# Mutations in an antibody Fv against succinate dehydrogenase assembly factor 2

The target is succinate dehydrogenase assembly factor 2 from *Leeia*: MSDFDRIRWRSRRGLLELDIILERFLINEWHGLSLEEQAIYVEILEETDNDLLDMLNGRTDTQVAHWVPMIERLRKA

The starting Fv, numbered sequentially along each chain, is: VH: EVQLVESGGGLVQPGGSLRLSCVASGFTFSNHDMNWVRQAPGKGLEWLSYIRFSGHIKYYADSVKGRFTISRDNAKNSMYLQMNSLRAEDTAVYYCVRESSVYINGDGTLVLDSWGQGTLVTVSS VL: DIVMTQSPLSLPVTPGEPASISCRSSQSLDDSGEDELDWYLQKPGQSPQLLIYLASERFSGVPDRFSGSGSGTDFTLKISRVEAEDVGVYYCMQNYEPFTFGQGTRLEIK

This is the structural model for those sequences.
Amino acid sequence: MSDFDRIRWRSRRGLLELDIILERFLINEWHGLSLEEQAIYVEILEETDNDLLDMLNGRTDTQVAHWVPMIERLRKA
Amino acid sequence: EVQLVESGGGLVQPGGSLRLSCVASGFTFSNHDMNWVRQAPGKGLEWLSYIRFSGHIKYYADSVKGRFTISRDNAKNSMYLQMNSLRAEDTAVYYCVRESSVYINGDGTLVLDSWGQGTLVTVSS
Amino acid sequence: DIVMTQSPLSLPVTPGEPASISCRSSQSLDDSGEDELDWYLQKPGQSPQLLIYLASERFSGVPDRFSGSGSGTDFTLKISRVEAEDVGVYYCMQNYEPFTFGQGTRLEIK
């Protein structure tokens, strides 16, 4: 199982709205990410499902400064 | 009531092909990831293949990769398994399995919560 | 692939007595503090049914005599008092990557 396949597996969270957002991002944006950007995405997956969905819907902002560009990119996906 | 009904099993010679179908009812099929799991007679469970709710992402066990193809038609509430180059070791009951979300404190996990009754595939000369 | 190893493979039990089934994985199943380990029961002549998910969480409708524990690579399913309806084959399954099952533990009344 490749590292990308594992990242795709971990992106299935079981909260349908979140799963739709993450699938769309992985299909459309992933291959354009640098290795550094990919690592940031993996860090963001450590968030709880509700906290992540709140950030992606704009209800909260991340307190982690280096995540900000990636959160904006996920919001647009 | 959630129902998963498999069909398409039967007797086939080695090297042959079969197409299994699973028709779902009692839930919104297009919201659920789906799986095929098989069980050889007197043996344990073996996961074979997974398909995302969208149909865009698929995984296969190494034992069937290149020979089996999973697909779904959300408009027909159906999932399929195309099985080619069948071998004697593919003899098994094949289960259609639904994944569903379960939540604890706002975090979800996906579980295999609904299983069909299975369809028997026998590969014998 | 992650290999799941169960012991024992056959478990005869006197009704009313406790039972314990071990499951070990070839690598850690911990994903952000959650162990991706589920337990299933297949009763004679039936399809499998979910018992425990995330190592220790009972699925809806599962009696509280069933409990799961463990973390990382070592997991245990316990039945505090075995009843006749508990007969069947118990499987652990990892969900850390695309699924693999243990070999099964056949629980039977002696």
């Amino acid at each position: 199982m490749s590292d990308f396949d594992r990242i795709r597996w971990r992106s299935r969270r079981g909260l349908l709205e979140l799963d739709i957002i993450l699938e769309r991002f992985l299909i459309n944006e992933w291959h354009g990410l640098s290795l550094e950007e990919q690592a940031i995405y993996v860090e963001i997956l450590e968030e709880t499902d509700n906290d992540l969905l709140d950030m992606l819907n704009g209800r909260t902002d991340t307190q982690v400064a280096h995540w900000v560009p990636m959160i904006e990119r996920l919001r647009k996906a | 009531e959630v129902q998963l009904v498999e069909s398409g099993g039967g007797l086939v010679q080695p090297g042959g092909s079969l197409r299994l179908s699973c028709v779902a009812s009692g839930f919104t099929f297009s919201n659920h990831d789906m799986n095929w799991v098989r069980q050889a007679p007197g043996k344990g469970l073996e996961w074979l293949s997974y398909i995302r709710f969208s149909g865009h992402i698929k995984y296969y066990a190494d034992s069937v990769k290149g020979r089996f193809t999973i697909s779904r038609d959300n408009a027909k509430n159906s999932m399929y398994l195309q099985m080619n180059s069948l071998r004697a070791e593919d003899t098994a009951v094949y289960y259609c399995v639904r994944e569903s979300s379960v939540y604890i404190n706002g975090d979800g996990t996906l579980v295999l919560d609904s299983w069909g009754q299975g369809t028997l595939v026998t590969v014998s000369s | 692939d992650i290999v799941m190893t169960q012991s024992p493979l056959s478990l005869p039990v006197t009704p009313g007595e406790p039972a314990s089934i071990s499951c070990r994985s070839s690598q850690s199943l911990d994903d952000s503090g959650e162990d991706e380990l589920d337990w299933y029961l297949q009763k004679p002549g039936q399809s499998p049914q979910l018992l425990i998910y995330l190592a220790s969480e009972r699925f809806s409708g599962v009696p509280d005599r069933f409990s799961g524990s463990g973390s990382g690579t070592d997991f245990t399913l316990k039945i505090s008092r075995v009843e006749a309806e508990d007969v069947g084959v118990y499987y652990c399954m990892q969900n850390y990557e695309p699924f693999t099952f243990g070999q099964g533990t056949r629980l039977e009344i002696k």

All structures and effects on binding described here come from computation rather than measurement.

## VL D31I

The CDR-L1 mutation D31I is predicted to leave binding about unchanged, so the starting design remains the reference. VL Asp31 forms a salt bridge with target Arg10, whereas the uncharged isoleucine only grazes it. VL Tyr96 also loses contact with target Arg6. Neither interaction appears essential.

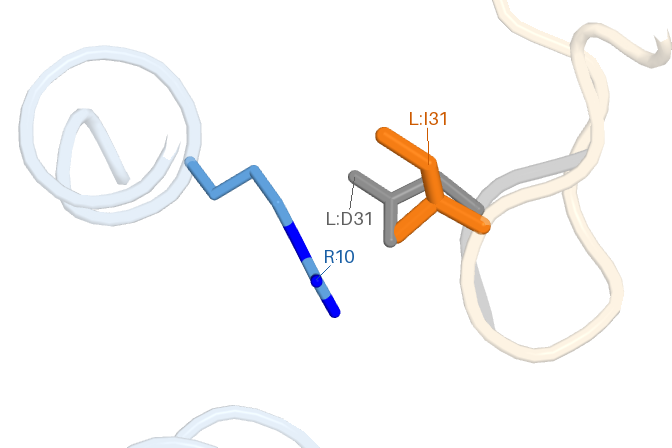
VL D31I beside target Arg10, with the old side chain in gray, the new one in orange and target residues in blue. These views use one predicted model apiece and draw its polar contacts as dashes; some don't hold up in repeat predictions, and the text doesn't count them.

## VL F99I

F99I, in CDR-L3, is predicted to weaken binding and is not kept. Both side chains lie against target Trp9, but the smaller, branched isoleucine probably covers the indole less well than an aromatic ring. Elsewhere, VH Arg52 shifts its packing from target Arg12 to Glu23, VL Asn95 gains a hydrogen bond to target Trp9, and VL Tyr96 leaves target Arg6.

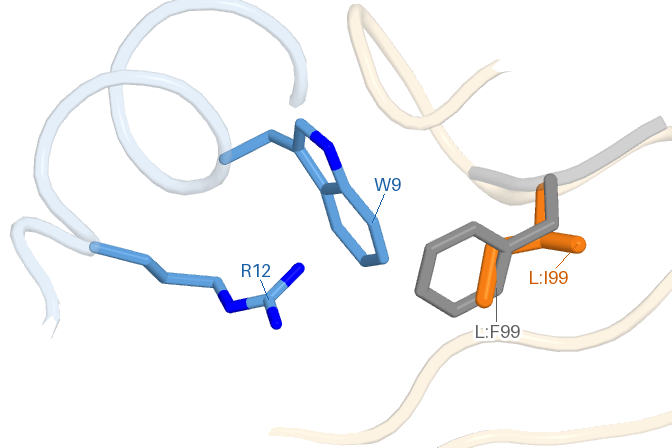
VL F99I with target Trp9 and Arg12.

## VH R52H

With R52H in CDR-H2, predicted affinity is similar and the reference stands. VH Arg52 rests against target Arg12 and forms a salt bridge with Glu23; histidine instead contacts and hydrogen-bonds to Glu23. Among other shifts, VH Tyr50 exchanges contact with target Arg12 for a hydrogen bond to Arg8. A polar partner for the glutamate may suffice without a full charge.

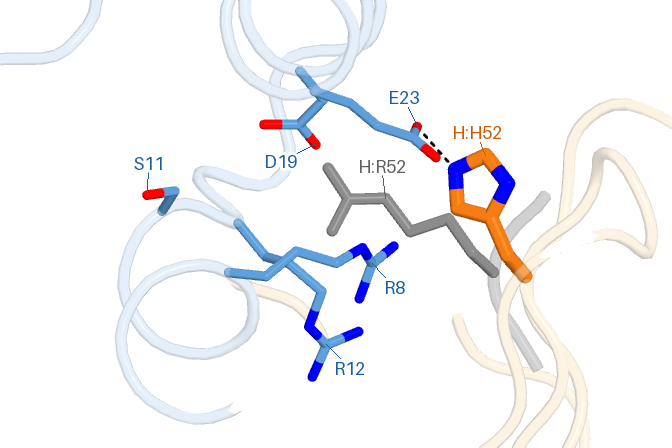
VH R52H among target Arg8, Arg12, Asp19 and Glu23.

## VH T109G

The CDR-H3 mutation T109G is predicted to be harmless but brings no gain. VH Thr109 only brushes target Arg13, and glycine makes no persistent contact, so little seems to depend on this side chain. The reference keeps threonine.

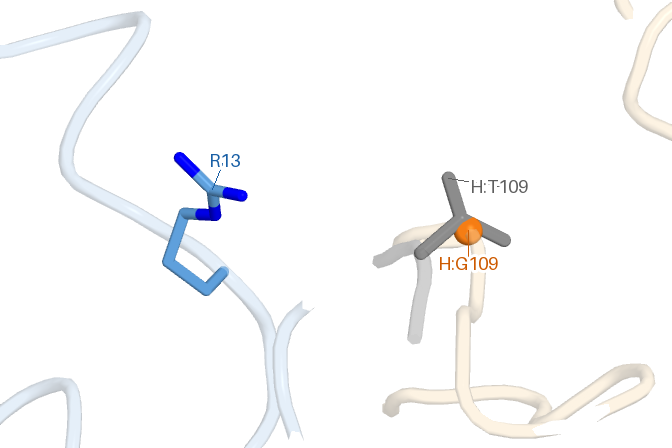
VH T109G near target Arg13.

## VL D31N

Predicted binding holds steady with D31N in CDR-L1, and the reference is retained. Asparagine preserves the shape of aspartate without its charge, reducing the salt bridge with target Arg10 to a marginal contact. VL Tyr96 again leaves target Arg6. As with isoleucine, the negative charge appears dispensable.

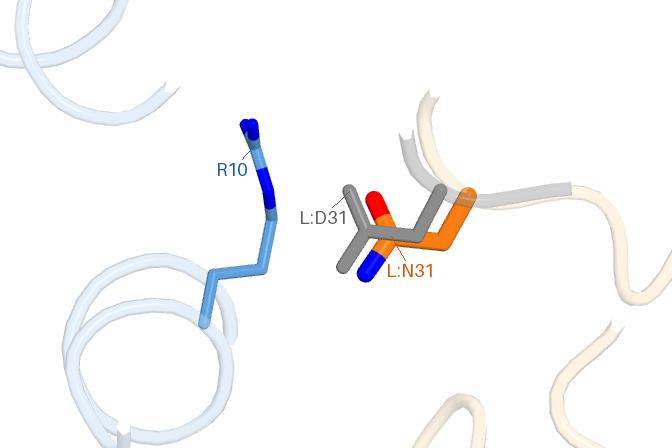
VL D31N beside target Arg10.

## VL Q27G

Q27G, also in CDR-L1, has no clear effect on predicted affinity and is set aside. Neither glutamine nor glycine engages the target consistently, which probably explains the tolerance. VH Arg52 loses its contact with target Arg12 at no evident cost.

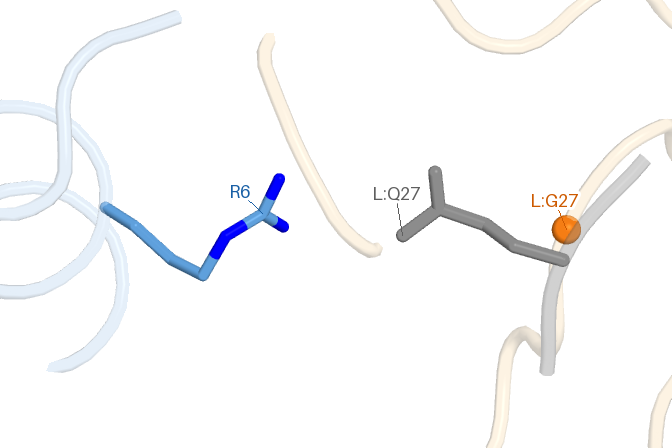
VL Q27G with target Arg6.

## VL Y96H

The design carrying Y96H in CDR-L3 is predicted to bind about as tightly as the reference, which stays. Tyrosine leans against target Arg6, while histidine hydrogen-bonds to Trp9 through its own backbone. The contact between VH Arg52 and target Arg12 disappears, as does the salt bridge between VL Asp31 and target Arg10. The new bond may offset these losses, or they may matter little.

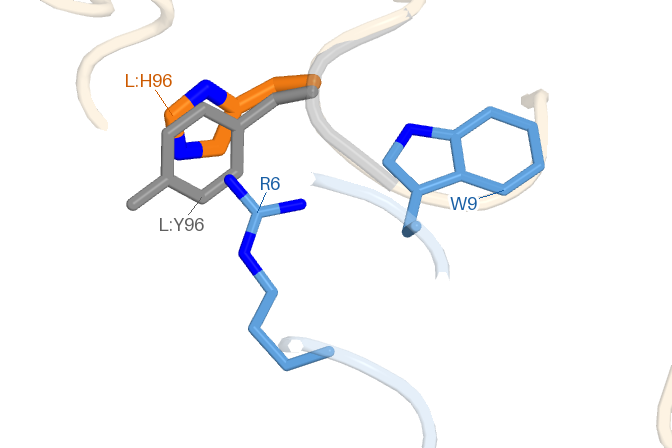
VL Y96H with target Arg6 and Trp9.

## VH G108T

G108T in CDR-H3 leaves predicted binding much as it was and is not adopted. Threonine retains the glycine's backbone hydrogen bond to target Asp49 and adds side-chain bonds to Asp49 and the Arg13 backbone. VH Tyr103, however, loses its bond to the backbone of target Gly14. New hydrogen bonds can yield little when they replace bonds to water or other partners.

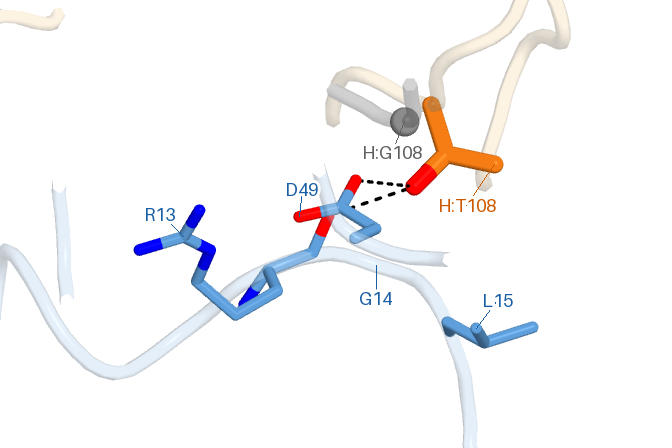
VH G108T among target Arg13, Gly14, Leu15 and Asp49.

## VL N95S

N95S in CDR-L3 is predicted to strengthen binding, and this design becomes the reference. Asparagine and serine make the same backbone hydrogen bond to target Trp9, so the contacts do not explain the gain. The smaller side chain may let the loop settle more comfortably.

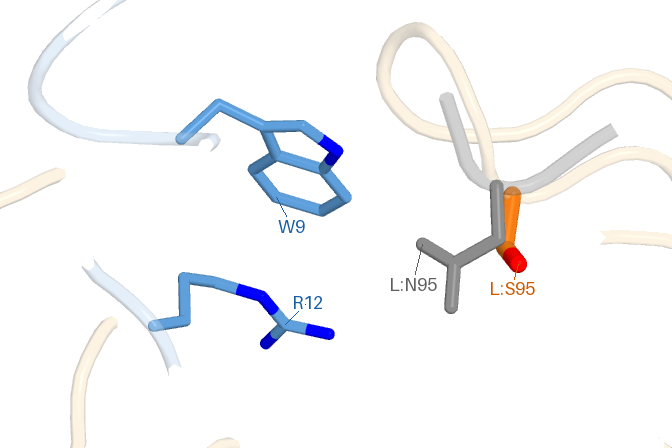
VL N95S with target Trp9 and Arg12.

## VL S32R

Predicted affinity increases with S32R in CDR-L1, which joins VL N95S in the reference. In the preceding reference, VL Ser32 has no lasting target contact. Arginine extends along target Glu46, hydrogen-bonds to the backbone of Glu47 and forms a salt bridge with Asp49. A long, positive side chain suits this acidic stretch, apparently enough to outweigh repulsion from nearby target Arg13.

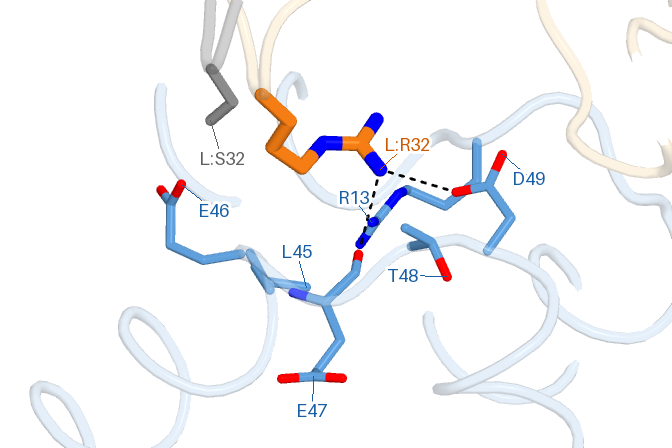
VL S32R with target Arg13 and the stretch from Leu45 to Asp49.

## VH G108Y

With G108Y in CDR-H3, predicted binding is stronger, and the mutation is carried forward alongside VL N95S and S32R. The backbone hydrogen bond to target Asp49 survives, while the ring settles against Gly14, Leu15 and Asp49. VH Tyr103 gives up contact with target Leu15, and VH Gly106 loses its backbone bond to target Asn50. Since threonine brought no gain here, broad aromatic packing seems more valuable than extra hydrogen bonds.

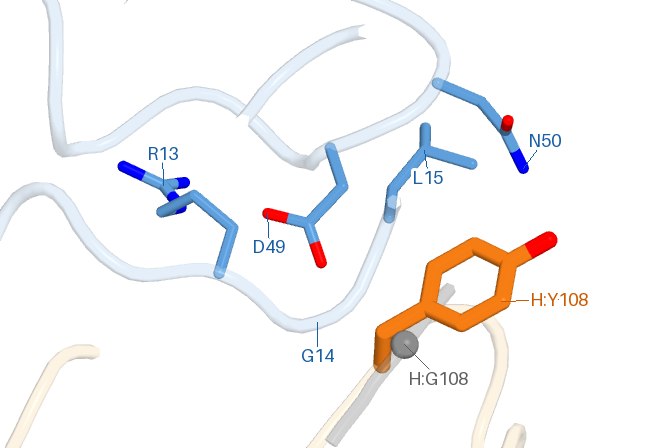
VH G108Y among target Arg13, Gly14, Leu15, Asp49 and Asn50.

## VH H56L

H56L in CDR-H2 is predicted to be neutral and is not retained. VH His56 hydrogen-bonds to target Glu23 and touches Ile27; leucine keeps only the nonpolar contact. The lost bond may be redundant, because VH Arg52 and Ser54 also engage that glutamate.

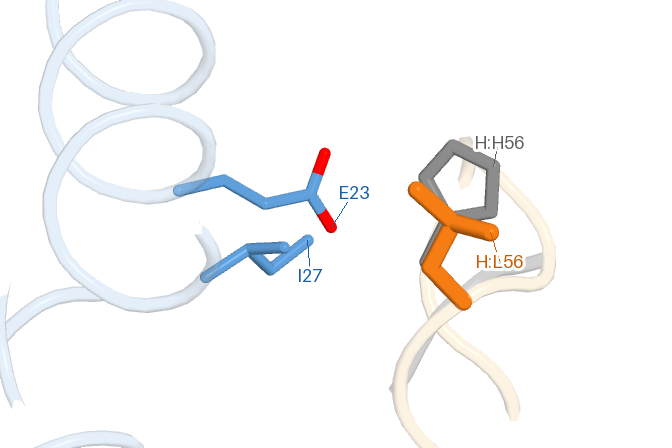
VH H56L with target Glu23 and Ile27.

## VH G106D

Introducing G106D into CDR-H3 makes little difference to predicted binding, so glycine stays. VH Gly106 has no stable target contact in the current reference, and aspartate only skims target Thr48. The added charge probably remains in solvent.

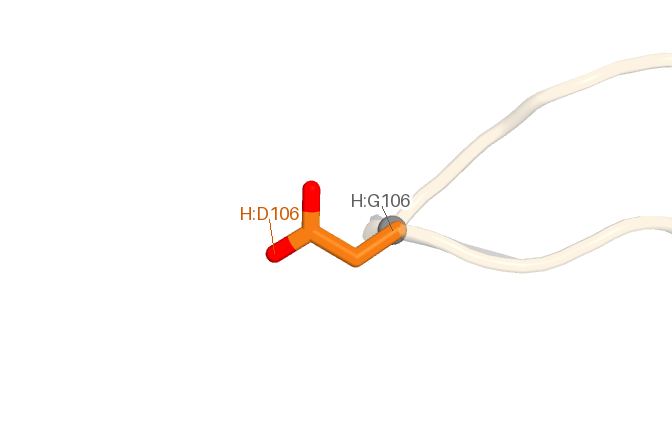
VH G106D, with no target residue close enough to be drawn.

## VH F53A

The design with F53A in CDR-H2 is predicted to bind far more weakly and is discarded. The phenyl ring lies across target Leu16, Asp19 and Ile20 on a helix, none of which alanine reaches consistently. VL Tyr96 also loses its side-chain hydrogen bond and packing with target Arg10. The ring likely anchors the interface by burying the leucine and isoleucine.

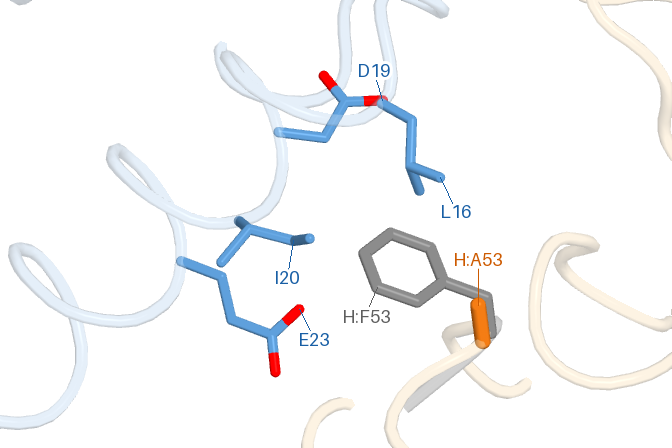
VH F53A facing target Leu16, Asp19, Ile20 and Glu23.

## VL P98L

Predicted affinity is essentially unaltered by P98L in CDR-L3, and proline is kept. Both residues contact target Met1 and Trp9, suggesting that nonpolar surface matters more here than the rigidity of proline.

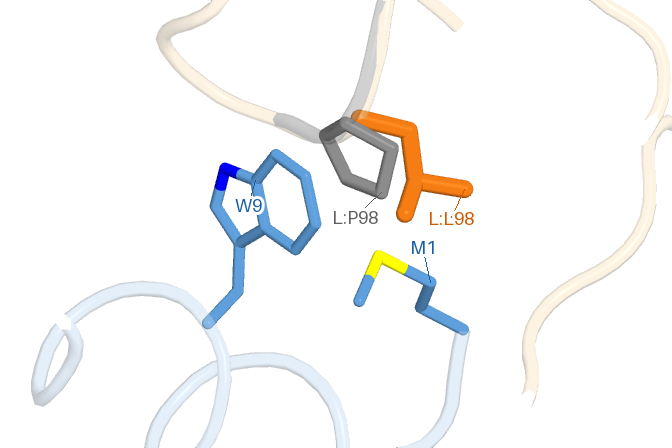
VL P98L against target Met1 and Trp9.

## VL D31Q

D31Q in CDR-L1 is predicted neither to help nor to harm, leaving the reference in place. VL Asp31 now makes only slight contact with target Arg10, while the longer glutamine lies alongside it and forms a hydrogen bond. As with the earlier substitutions here, the outcome seems insensitive to how that arginine is met.

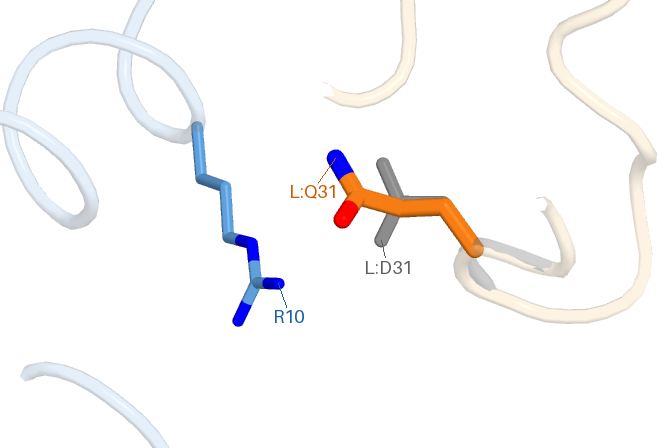
VL D31Q beside target Arg10.

## VL Y96W

For Y96W in CDR-L3, predicted binding is comparable to the reference, which is retained. VL Tyr96 now makes backbone hydrogen bonds to target Trp9 and Arg10, and its side chain also bonds to and rests against Arg10. Tryptophan keeps the Trp9 bond but moves its other contacts to target Arg6, which also gains a salt bridge with VL Asp31. Exchanging one arginine for another appears to be an even trade.

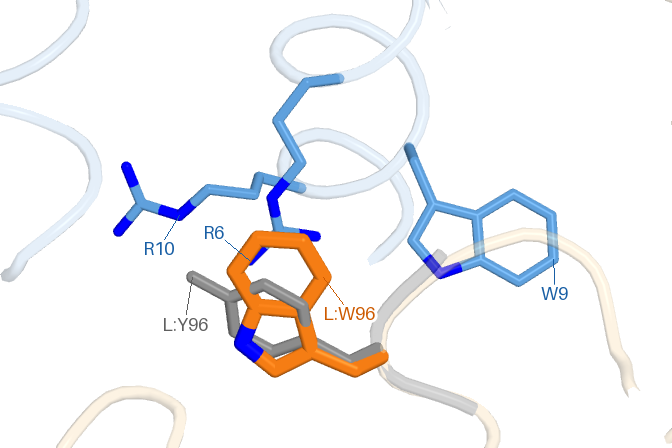
VL Y96W with target Arg6, Trp9 and Arg10.

## The resulting design and the target's preferences

The best design combines VL N95S, VL S32R and VH G108Y. It is predicted to bind far more tightly than the starting Fv, with a confidently modelled interface.

Its sequence is: VH: EVQLVESGGGLVQPGGSLRLSCVASGFTFSNHDMNWVRQAPGKGLEWLSYIRFSGHIKYYADSVKGRFTISRDNAKNSMYLQMNSLRAEDTAVYYCVRESSVYINGDYTLVLDSWGQGTLVTVSS VL: DIVMTQSPLSLPVTPGEPASISCRSSQSLDDRGEDELDWYLQKPGQSPQLLIYLASERFSGVPDRFSGSGSGTDFTLKISRVEAEDVGVYYCMQSYEPFTFGQGTRLEIK

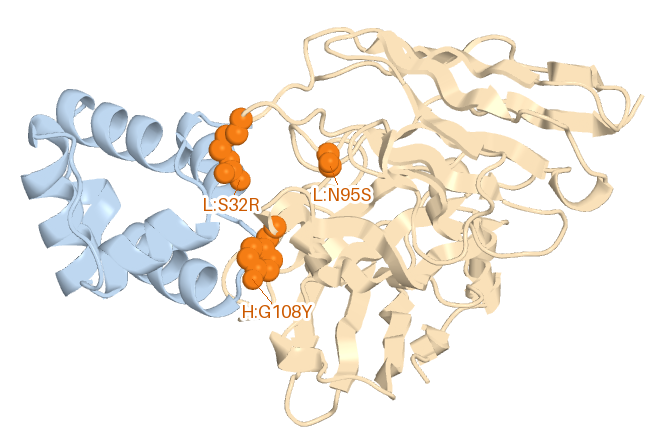
The final complex, with the target in pale blue, the binder in pale orange and side chains that differ from the start as orange spheres.

The predictions favor aromatic side chains at VH 53 over target Leu16 and Ile20, at VL 99 against target Trp9, and at VH 108 over target Gly14 and Leu15. They also favor arginine at VL 32, reaching the acidic stretch from target Glu46 to Asp49, and serine over asparagine at VL 95. VH Asp33 and Glu99 form salt bridges with target Arg12 in both the starting and final models, although their contribution is untested.

VL 31, 96 and 98 and VH 52, 56, 106 and 109 tolerate the substitutions tried, and added hydrogen bonds alone do not reliably raise predicted affinity. The changes to avoid are those that remove aromatic bulk from VL Phe99 and, above all, VH Phe53.